Minibinder design against a bacterial SH3 domain from Micromonospora

Target sequence: MKVIGKIPRAIAMIAATVCLGLVSTGTPALAAPYTVWAWHDANVRSNTSTSASIVGKIYASNGYPAQCYVIGQTVKDLGYTNKYWVLIDLKNGGHGWVSGIYLQGDQMGNVNTEC

Starting binder sequence: QSEKLKKAKKEYEKLFEEFKKELEALSSAEAKEELFEFYAKEFVKLRLKFAKELGPSDEARKLFDKFFNLAQNEYQASQ

Here is the predicted structure of the unmutated complex.
């Protein structure tokens, strides 16, 4: 059995991700248009507010499939300020909102499509 | 603060150049994706290290985002 973290950098990612990413000419349900990368752990919310119910969680150093962004509640956290929220896909088939403050790249986590 | 920012920039530049060099040596889409995911994690580790040392500031945030974006752009261009 191969274990993540003990596998050479070039090999461990290949088998799982490529199969999912190569069918971009098929239905949109096979792949999200974006991947966002968390630099910090964050809650995934049912709406674009820090008072909304938590429906999931993202973890630093991981990528998550994402659809689009909106302007929602302005978040001030970790010494930063951000008004953008990104809609991400959850493993259970649902979706939720994460503040762009926790994402690498620009304020929308490099998601260019407004919902 | 200026010296810590300069140190952080040097470490980010080294990490990005290592990524770019390794990416250029790969031919398969699968290997390139694995490499990017590995380095995306390394960029986050470096960010967490220097965020603690530098504290929050616009200059630090822009530095961290710049190099992540450079790496992502290199990966996308290699597709």
């Amino acid at each position: 059995m191969k274990v993540i973290g003990k596998i050479p950098r070039a090999i461990a990612m290949i088998a799982a991700t490529v199969c999912l990413g190569l069918v971009s000419t098929g239905t949109p349900a096979l792949a999200a248009p974006y991947t966002v990368w968390a630099w910090h752990d964050a809650n995934v919310r049912s709406n674009t507010s820090t008072s909304a119910s938590i429906v999931g969680k993202i973890y630093a150093s991981n990528g998550y499939p994402a659809q689009c962004y909106v302007i929602g509640q302005t978040v001030k956290d970790l010494g930063y300020t951000n008004k953008y929220w990104v809609l991400i896909d959850l493993k259970n088939g649902g979706h939720g909102w994460v503040s762009g403050i926790y994402l690498q790249g620009d304020q929308m986590g490099n998601v260019n499509t407004e919902c | 603060q200026s010296e810590k920012l300069k140190k952080a920039k040097k470490e980010y530049e080294k990490l990005f150049e290592e990524f770019k060099k390794e990416l250029e040596a790969l031919s398969s889409a699968e290997a390139k994706e694995e490499l990017f995911e590995f380095y995306a994690k390394e960029f986050v580790k470096l960010r967490l290290k220097f965020a603690k040392e530098l504290g929050p500031s616009d200059e630090a945030r822009k530095l961290f985002d710049k190099f992540f974006n450079l790496a992502q752009n290199e990966y996308q261009a290699s597709q």

All structures and changes in binding described here are the predictions of a computational model, and none has been measured.

Candidate 1. Tryptophan goes in place of Arg47, a residue in the binder's second helix that lies against the target's Trp39 and hydrogen bonds to its Gln104. Predicted affinity decreases sharply, and the starting design remains the running best. The model finds no reliable bound arrangement. A rigid, bulky indole probably cannot match the reach and hydrogen bonding of arginine.

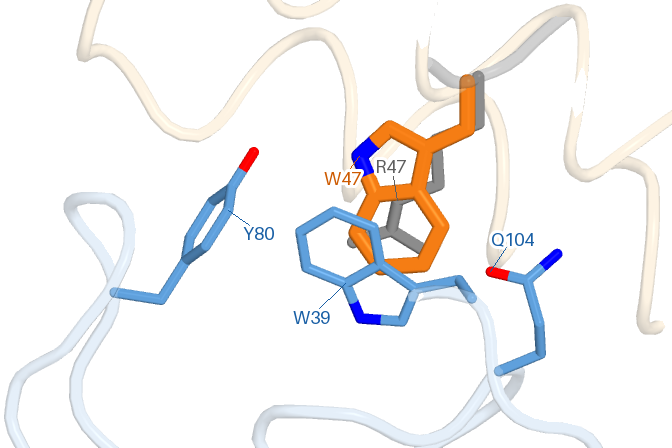
Tryptophan in place of Arg47 near the target's Trp39, Tyr80 and Gln104, with the old side chain gray, the new one orange and target residues blue. These views use one predicted model apiece and draw its polar contacts as dashes; only those that persist from model to model count as bonds in the text.

Candidate 2. Leucine replaces Glu30, which has no consistent target contact, and valine replaces Arg61, which rests on the target's Tyr80 from the third helix. The pair is predicted to be strongly deleterious. The binder cannot be placed with confidence. Valine may be too short to reach Tyr80, though the two mutations are not separated here.

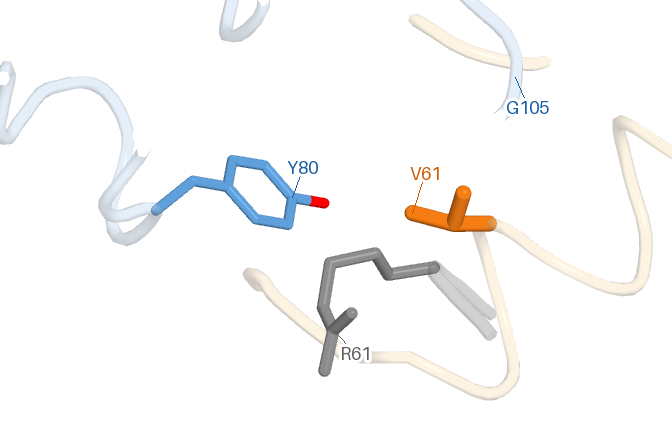
Valine in place of Arg61, with the target's Tyr80 and Gly105.

Candidate 3. Valine takes the place of Phe68, whose ring extends from the third helix onto the target's Trp37 and Gln104. This candidate is predicted to bind far more weakly. No dependable complex emerges, plausibly because a small side chain leaves a gap where the ring spanned those residues.

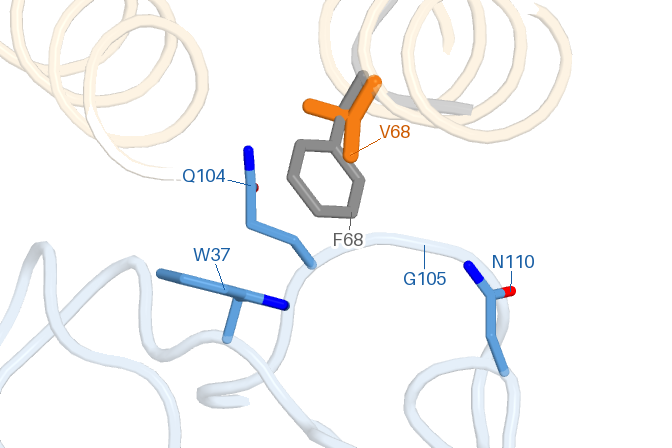
Valine in place of Phe68, with the target's Trp37, Gln104, Gly105 and Asn110.

Candidate 4. The second helix receives isoleucine in place of Ala29 and tyrosine in place of Glu33. Neither original residue touches the target consistently. Predicted affinity decreases greatly. The binder's position becomes uncertain, and the earlier contacts explain neither the loss nor which mutation causes it.

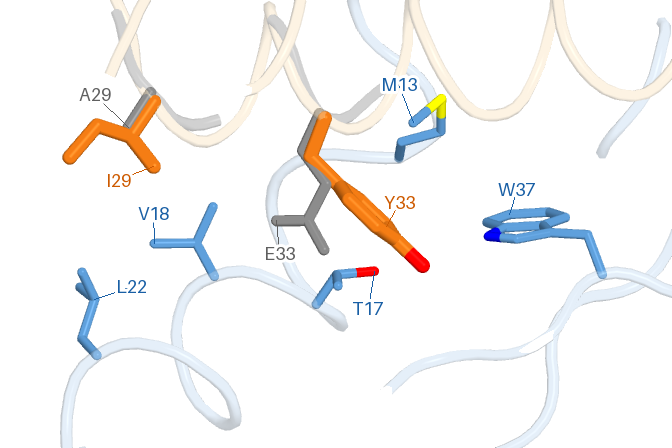
Isoleucine in place of Ala29 and tyrosine in place of Glu33, with the target's Met13, Thr17, Val18, Leu22 and Trp37.

Candidate 5. Threonine goes in place of Val44, which sits in the second helix against the target's Trp39, Ser61 and Gln104. Predicted affinity increases greatly, making this the running best. Thr44 still touches Trp39 and Ser61 and now hydrogen bonds to Gln104, while the binder shifts and its Asp65 draws back from the target's Gly105. Threonine has nearly the shape of valine, so it likely preserves the fit while offering a hydroxyl to a polar neighbor.

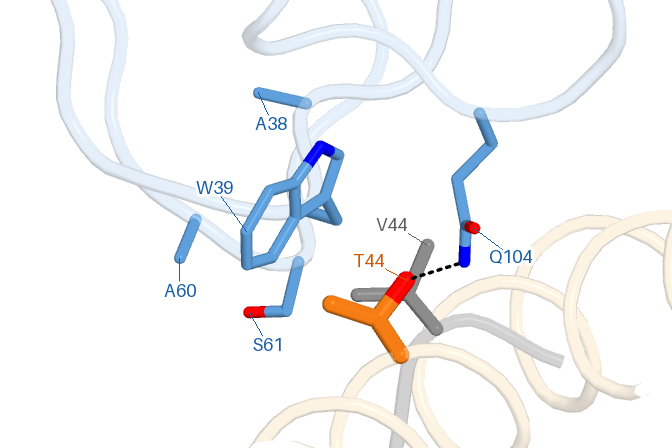
Threonine in place of Val44, with the target's Trp39, Ala60, Ser61 and Gln104.

Candidate 6. Glutamate replaces Leu48, which lies on the target's Trp39, and alanine replaces Pro56, a loop residue against the target's Gly79. Together they are predicted to be deleterious. In a shifted complex, Glu48 only grazes the target's Trp39 and Ala60, while Ala56 touches its Gly79 and Tyr80. Poorer cover of the tryptophan or a more flexible loop could be responsible.

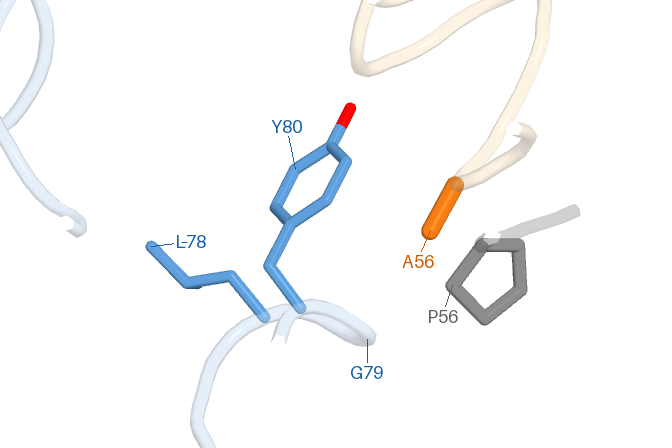
Alanine in place of Pro56, with the target's Leu78, Gly79 and Tyr80.

Candidate 7. Asparagine takes the place of Thr44, which touches the target's Trp39 and Ser61 and hydrogen bonds to its Gln104. The binder is predicted to bind much more weakly. The model cannot settle on a complex. Polarity alone seems insufficient, since asparagine can hydrogen bond but lacks the compact, beta-branched shape of valine and threonine.

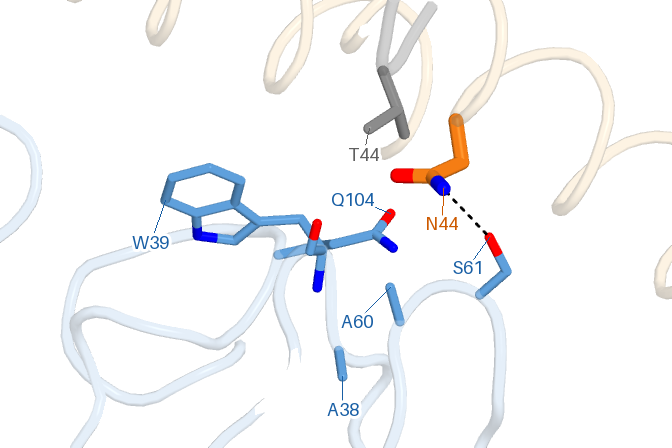
Asparagine in place of Thr44, with the target's Trp39, Ala60, Ser61 and Gln104.

Candidate 8. Tyrosine goes in place of the same Thr44, amid the target's Trp39, Ser61 and Gln104. The mutation is predicted to be highly deleterious. No trustworthy placement results. Tyrosine has a hydroxyl too, but carries it on a ring that is probably too large for this space.

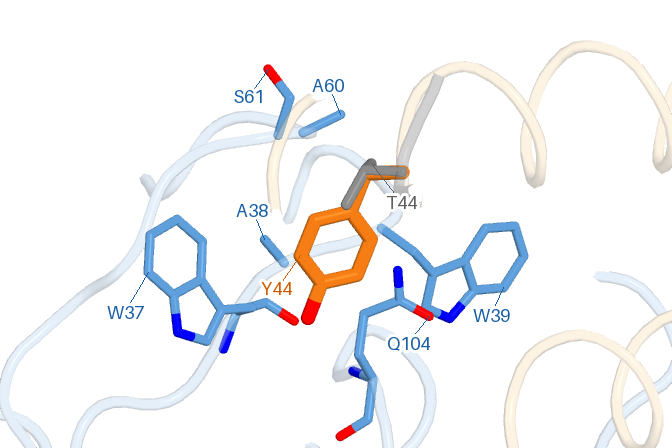
Tyrosine in place of Thr44, with the target's Trp37, Trp39, Ser61 and Gln104.

Candidate 9. Serine replaces Lys41, which reaches from the second helix to lie against the target's Ser61 and hydrogen bond to that residue's backbone and to neighboring Asn62. Predicted affinity decreases. The binder moves, and Ser41 makes only glancing contact with Ser61. Serine appears too short to reach the partners of lysine's amino group.

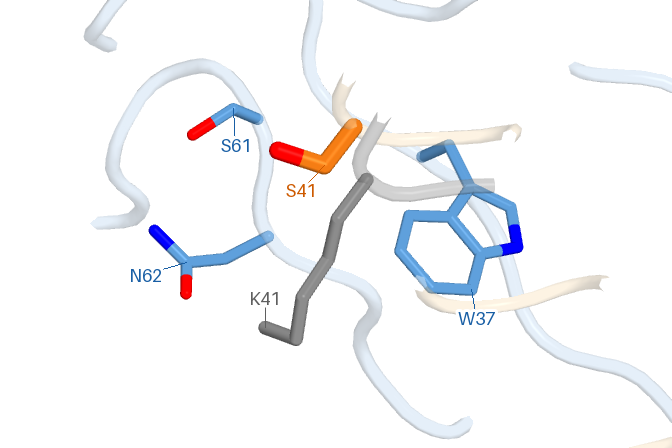
Serine in place of Lys41, with the target's Trp37, Ser61 and Asn62.

Candidate 10. The third helix receives alanine in place of Asp65, which just brushes the target's Gly105, and tyrosine in place of Phe67, which has no regular target contact. The pair is predicted to be beneficial, and both mutations enter the running best. The binder adjusts and Ala65 settles against Gly105, while Tyr67 still makes no regular contact. A methyl group may approach glycine more easily than a carboxylate does, but neither mutation is tested alone.

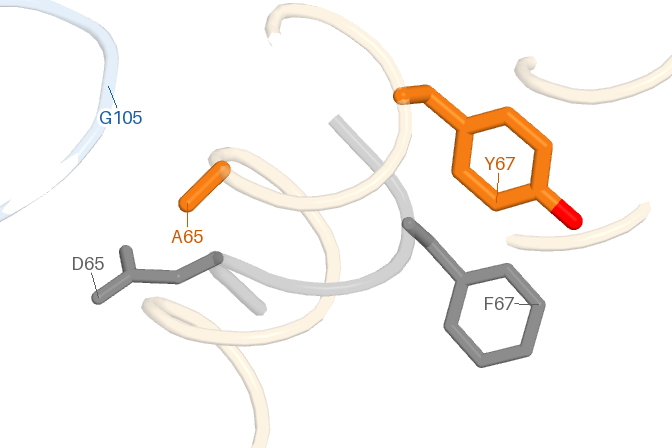
Alanine in place of Asp65 and tyrosine in place of Phe67, with the target's Gly105.

Candidate 11. Arginine takes the place of Glu37, which lies in the second helix against the target's Trp37. The mutation is predicted to be neutral and is not kept. Arg37 rests on the same ring, suggesting that the hydrocarbon part of the side chain matters more here than its charge.

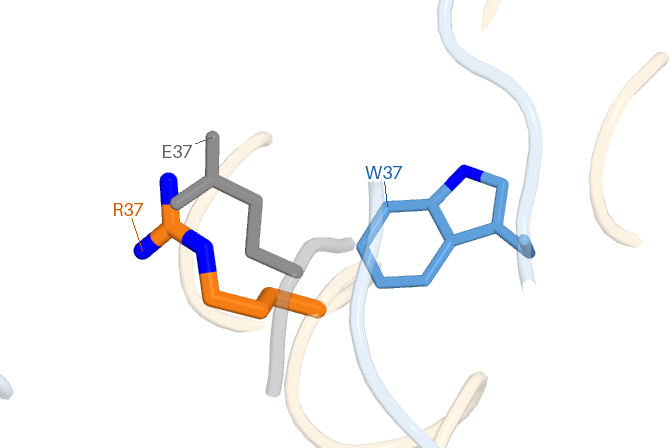
Arginine in place of the binder's Glu37, with the target's Trp37.

Candidate 12. Lysine goes in place of Arg47, which touches the target's Trp39 and hydrogen bonds to its Gln104. Predicted affinity decreases steeply. Lys47 still meets Trp39 but loses the hydrogen bond, and as the binder shifts, its Lys41 also lets go of the target's Asn62. Because the charge is unchanged, the geometry of arginine's flat guanidinium group is likely what counts.

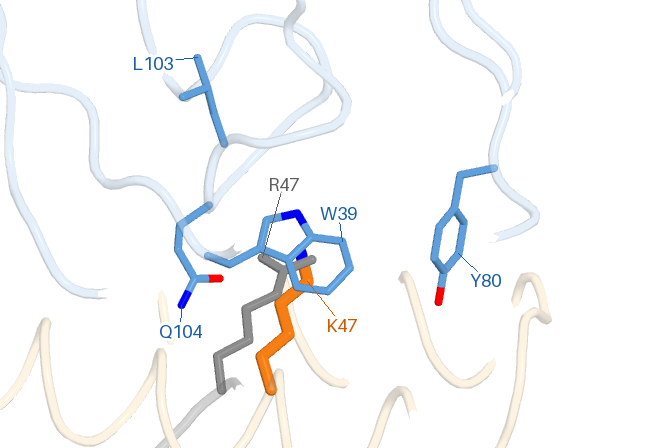
Lysine in place of Arg47, with the target's Trp39, Tyr80, Leu103 and Gln104.

Candidate 13. Methionine replaces Arg47, the partner of the target's Trp39 and Gln104, and valine replaces Phe64, a third-helix residue in slight contact with the target's Tyr80. This candidate is predicted to bind far more weakly. Met47 keeps only the Trp39 contact, and Val64 skims Gln104. The binder moves, and its Arg61 gains a hydrogen bond to the backbone of the target's Leu103. Losing the bond to Gln104 fits the result with lysine, though Val64 may share the blame.

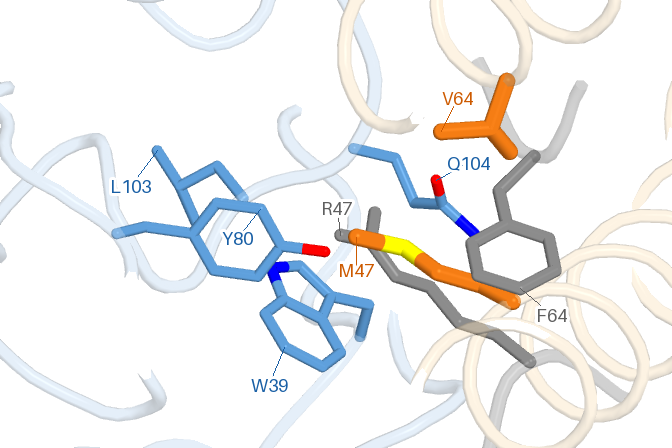
Methionine in place of Arg47 and valine in place of Phe64, with the target's Trp39, Tyr80, Leu103 and Gln104.

Candidate 14. Glutamate takes the place of Arg61, which rests on the target's Tyr80. A large decrease in affinity is predicted. The model gives no convincing complex. Arginine's length and positive charge probably suit the aromatic ring, and both glutamate and the valine of candidate 2 lack them.

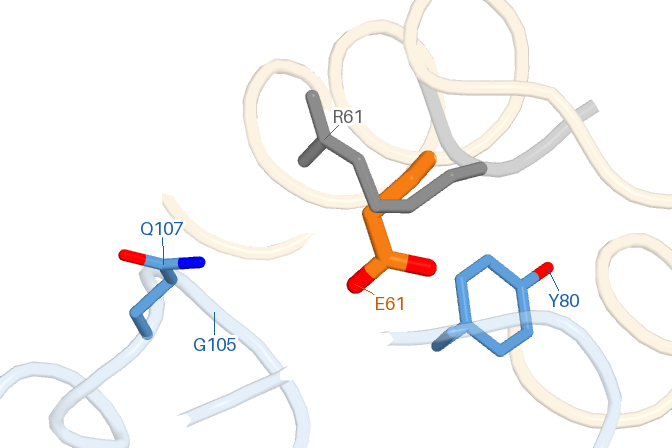
Glutamate in place of Arg61, with the target's Tyr80, Gly105 and Gln107.

Candidate 15. Aspartate goes in place of Ala51, a second-helix residue without a consistent target contact. The candidate is predicted to bind more tightly and becomes the running best. Asp51 lies against the target's Trp39 and hydrogen bonds to its Tyr80, and a shift brings the binder's Pro56 onto the target's Leu78. The carboxylate likely reaches a tyrosine hydroxyl that alanine could not use.

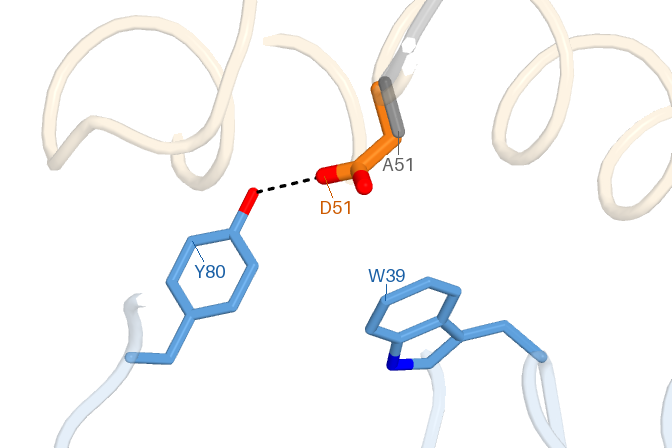
Aspartate in place of Ala51, with the target's Trp39 and Tyr80.

Candidate 16. Lysine replaces Ala25, in the first helix and out of regular contact with the target. Predicted affinity is essentially unchanged, so the running best stands. Lys25 also finds no lasting partner, as expected for a position away from the interface.

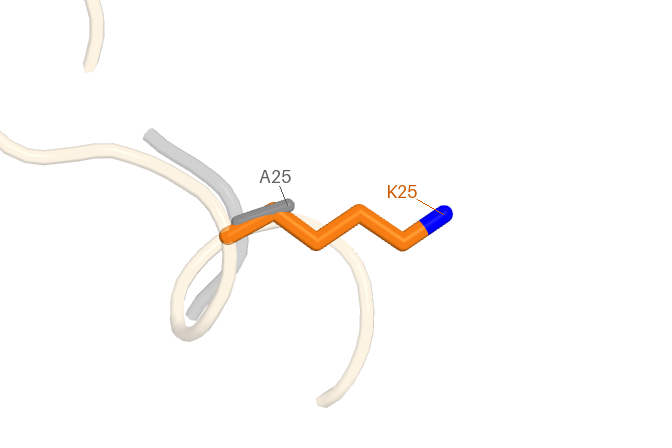
Lysine in place of Ala25, with no target residue close enough to be drawn.

Candidate 17. Aspartate takes the place of Glu33, which in the running best lies against the target's Arg9 and forms a salt bridge with it. The mutation is predicted to be neutral and is left out. With the binder repositioned, Asp33 pairs with the target's Lys6 instead. One salt bridge apparently substitutes for the other.

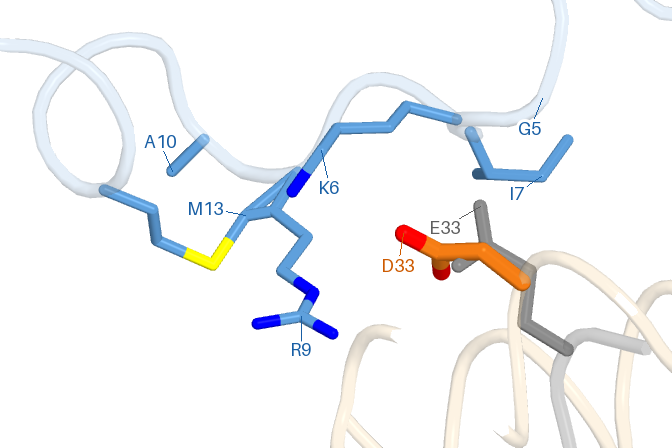
Aspartate in place of Glu33, with the target's Lys6, Arg9 and neighboring residues.

Candidate 18. Tyrosine goes in place of Phe43, a second-helix residue that lightly touches the target's Gln104. The candidate is predicted to bind about as tightly as the running best, which is retained. Tyr43 touches Gln104 just as lightly, and a shift takes the binder's Pro56 off the target's Leu78. The added hydroxyl seems to find no useful partner.

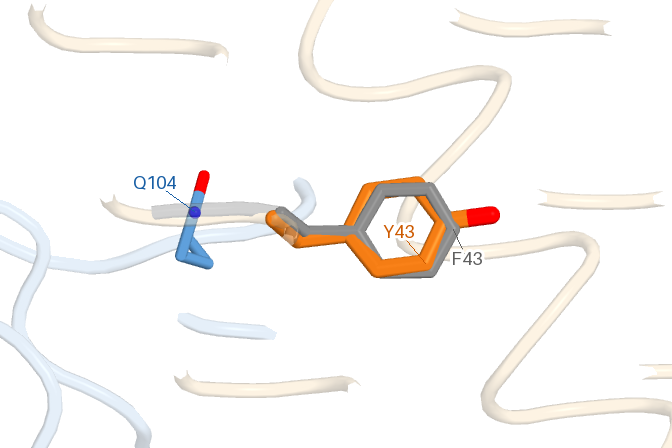
Tyrosine in place of Phe43, with the target's Gln104.

Candidate 19. Lysine replaces Leu48, which lies on the target's Trp39. Predicted affinity holds about level, and leucine stays. Lys48 maintains the contact, probably using its long hydrocarbon stem, which the glutamate of candidate 6 may be too short to imitate.

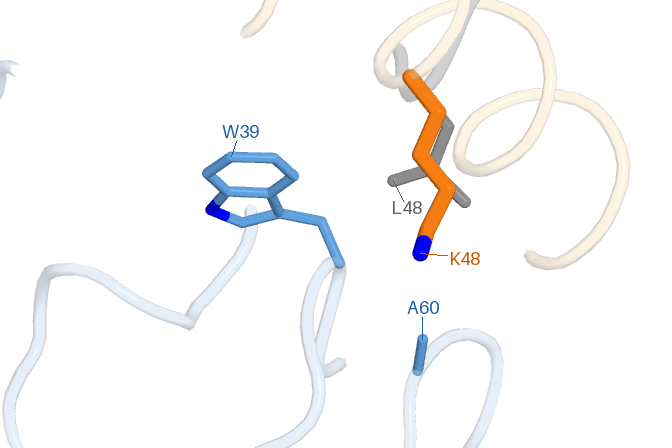
Lysine in place of Leu48, with the target's Trp39 and Ala60.

The best design overall is candidate 15, with threonine in place of Val44, aspartate in place of Ala51, alanine in place of Asp65 and tyrosine in place of Phe67. It is predicted to bind far more tightly than the starting design, and its interface is modelled with confidence.

Final binder sequence: QSEKLKKAKKEYEKLFEEFKKELEALSSAEAKEELFEFYAKEFTKLRLKFDKELGPSDEARKLFAKYFNLAQNEYQASQ

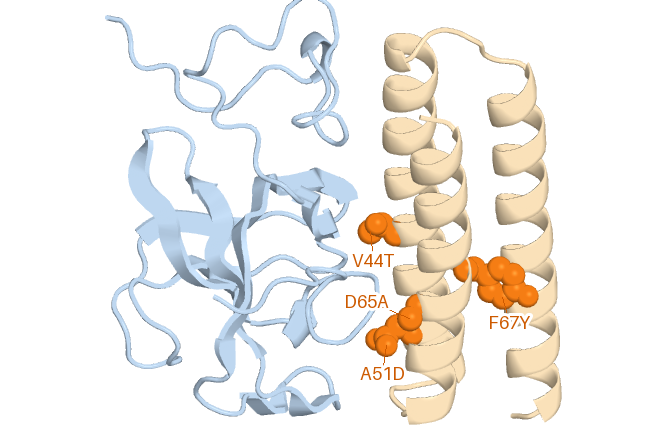
The whole final complex, with the target pale blue, the binder pale orange and the side chains that differ from the start as orange spheres.

The predictions favor a binder that covers the target's Trp37, Trp39 and Tyr80 while hydrogen bonding to its Gln104. Binder position 44 prefers a small, beta-branched side chain, with threonine the best of those tried. Arginine is favored at 47, against the target's Trp39 and Gln104, and at 61, against its Tyr80. Position 68 suits a large ring such as phenylalanine, 41 the long reach of lysine, and 51 an aspartate that can bond to the target's Tyr80. Alanine at 65 fits against the target's Gly105, although its predicted benefit is known only alongside Tyr67. The binder's Phe36 and Ala40 on the target's Trp37, and its Asn69 and Gln72 on the target's Asn110, complete the interface but are untested.

There is more latitude elsewhere in the binder: 37 accepts glutamate or arginine, 48 leucine or lysine, 33 either acid, 43 phenylalanine or tyrosine, and 25 alanine or lysine. The predictions argue against enlarging position 44, shortening 41 or 68, putting an acid at 61, and replacing Arg47, even with lysine.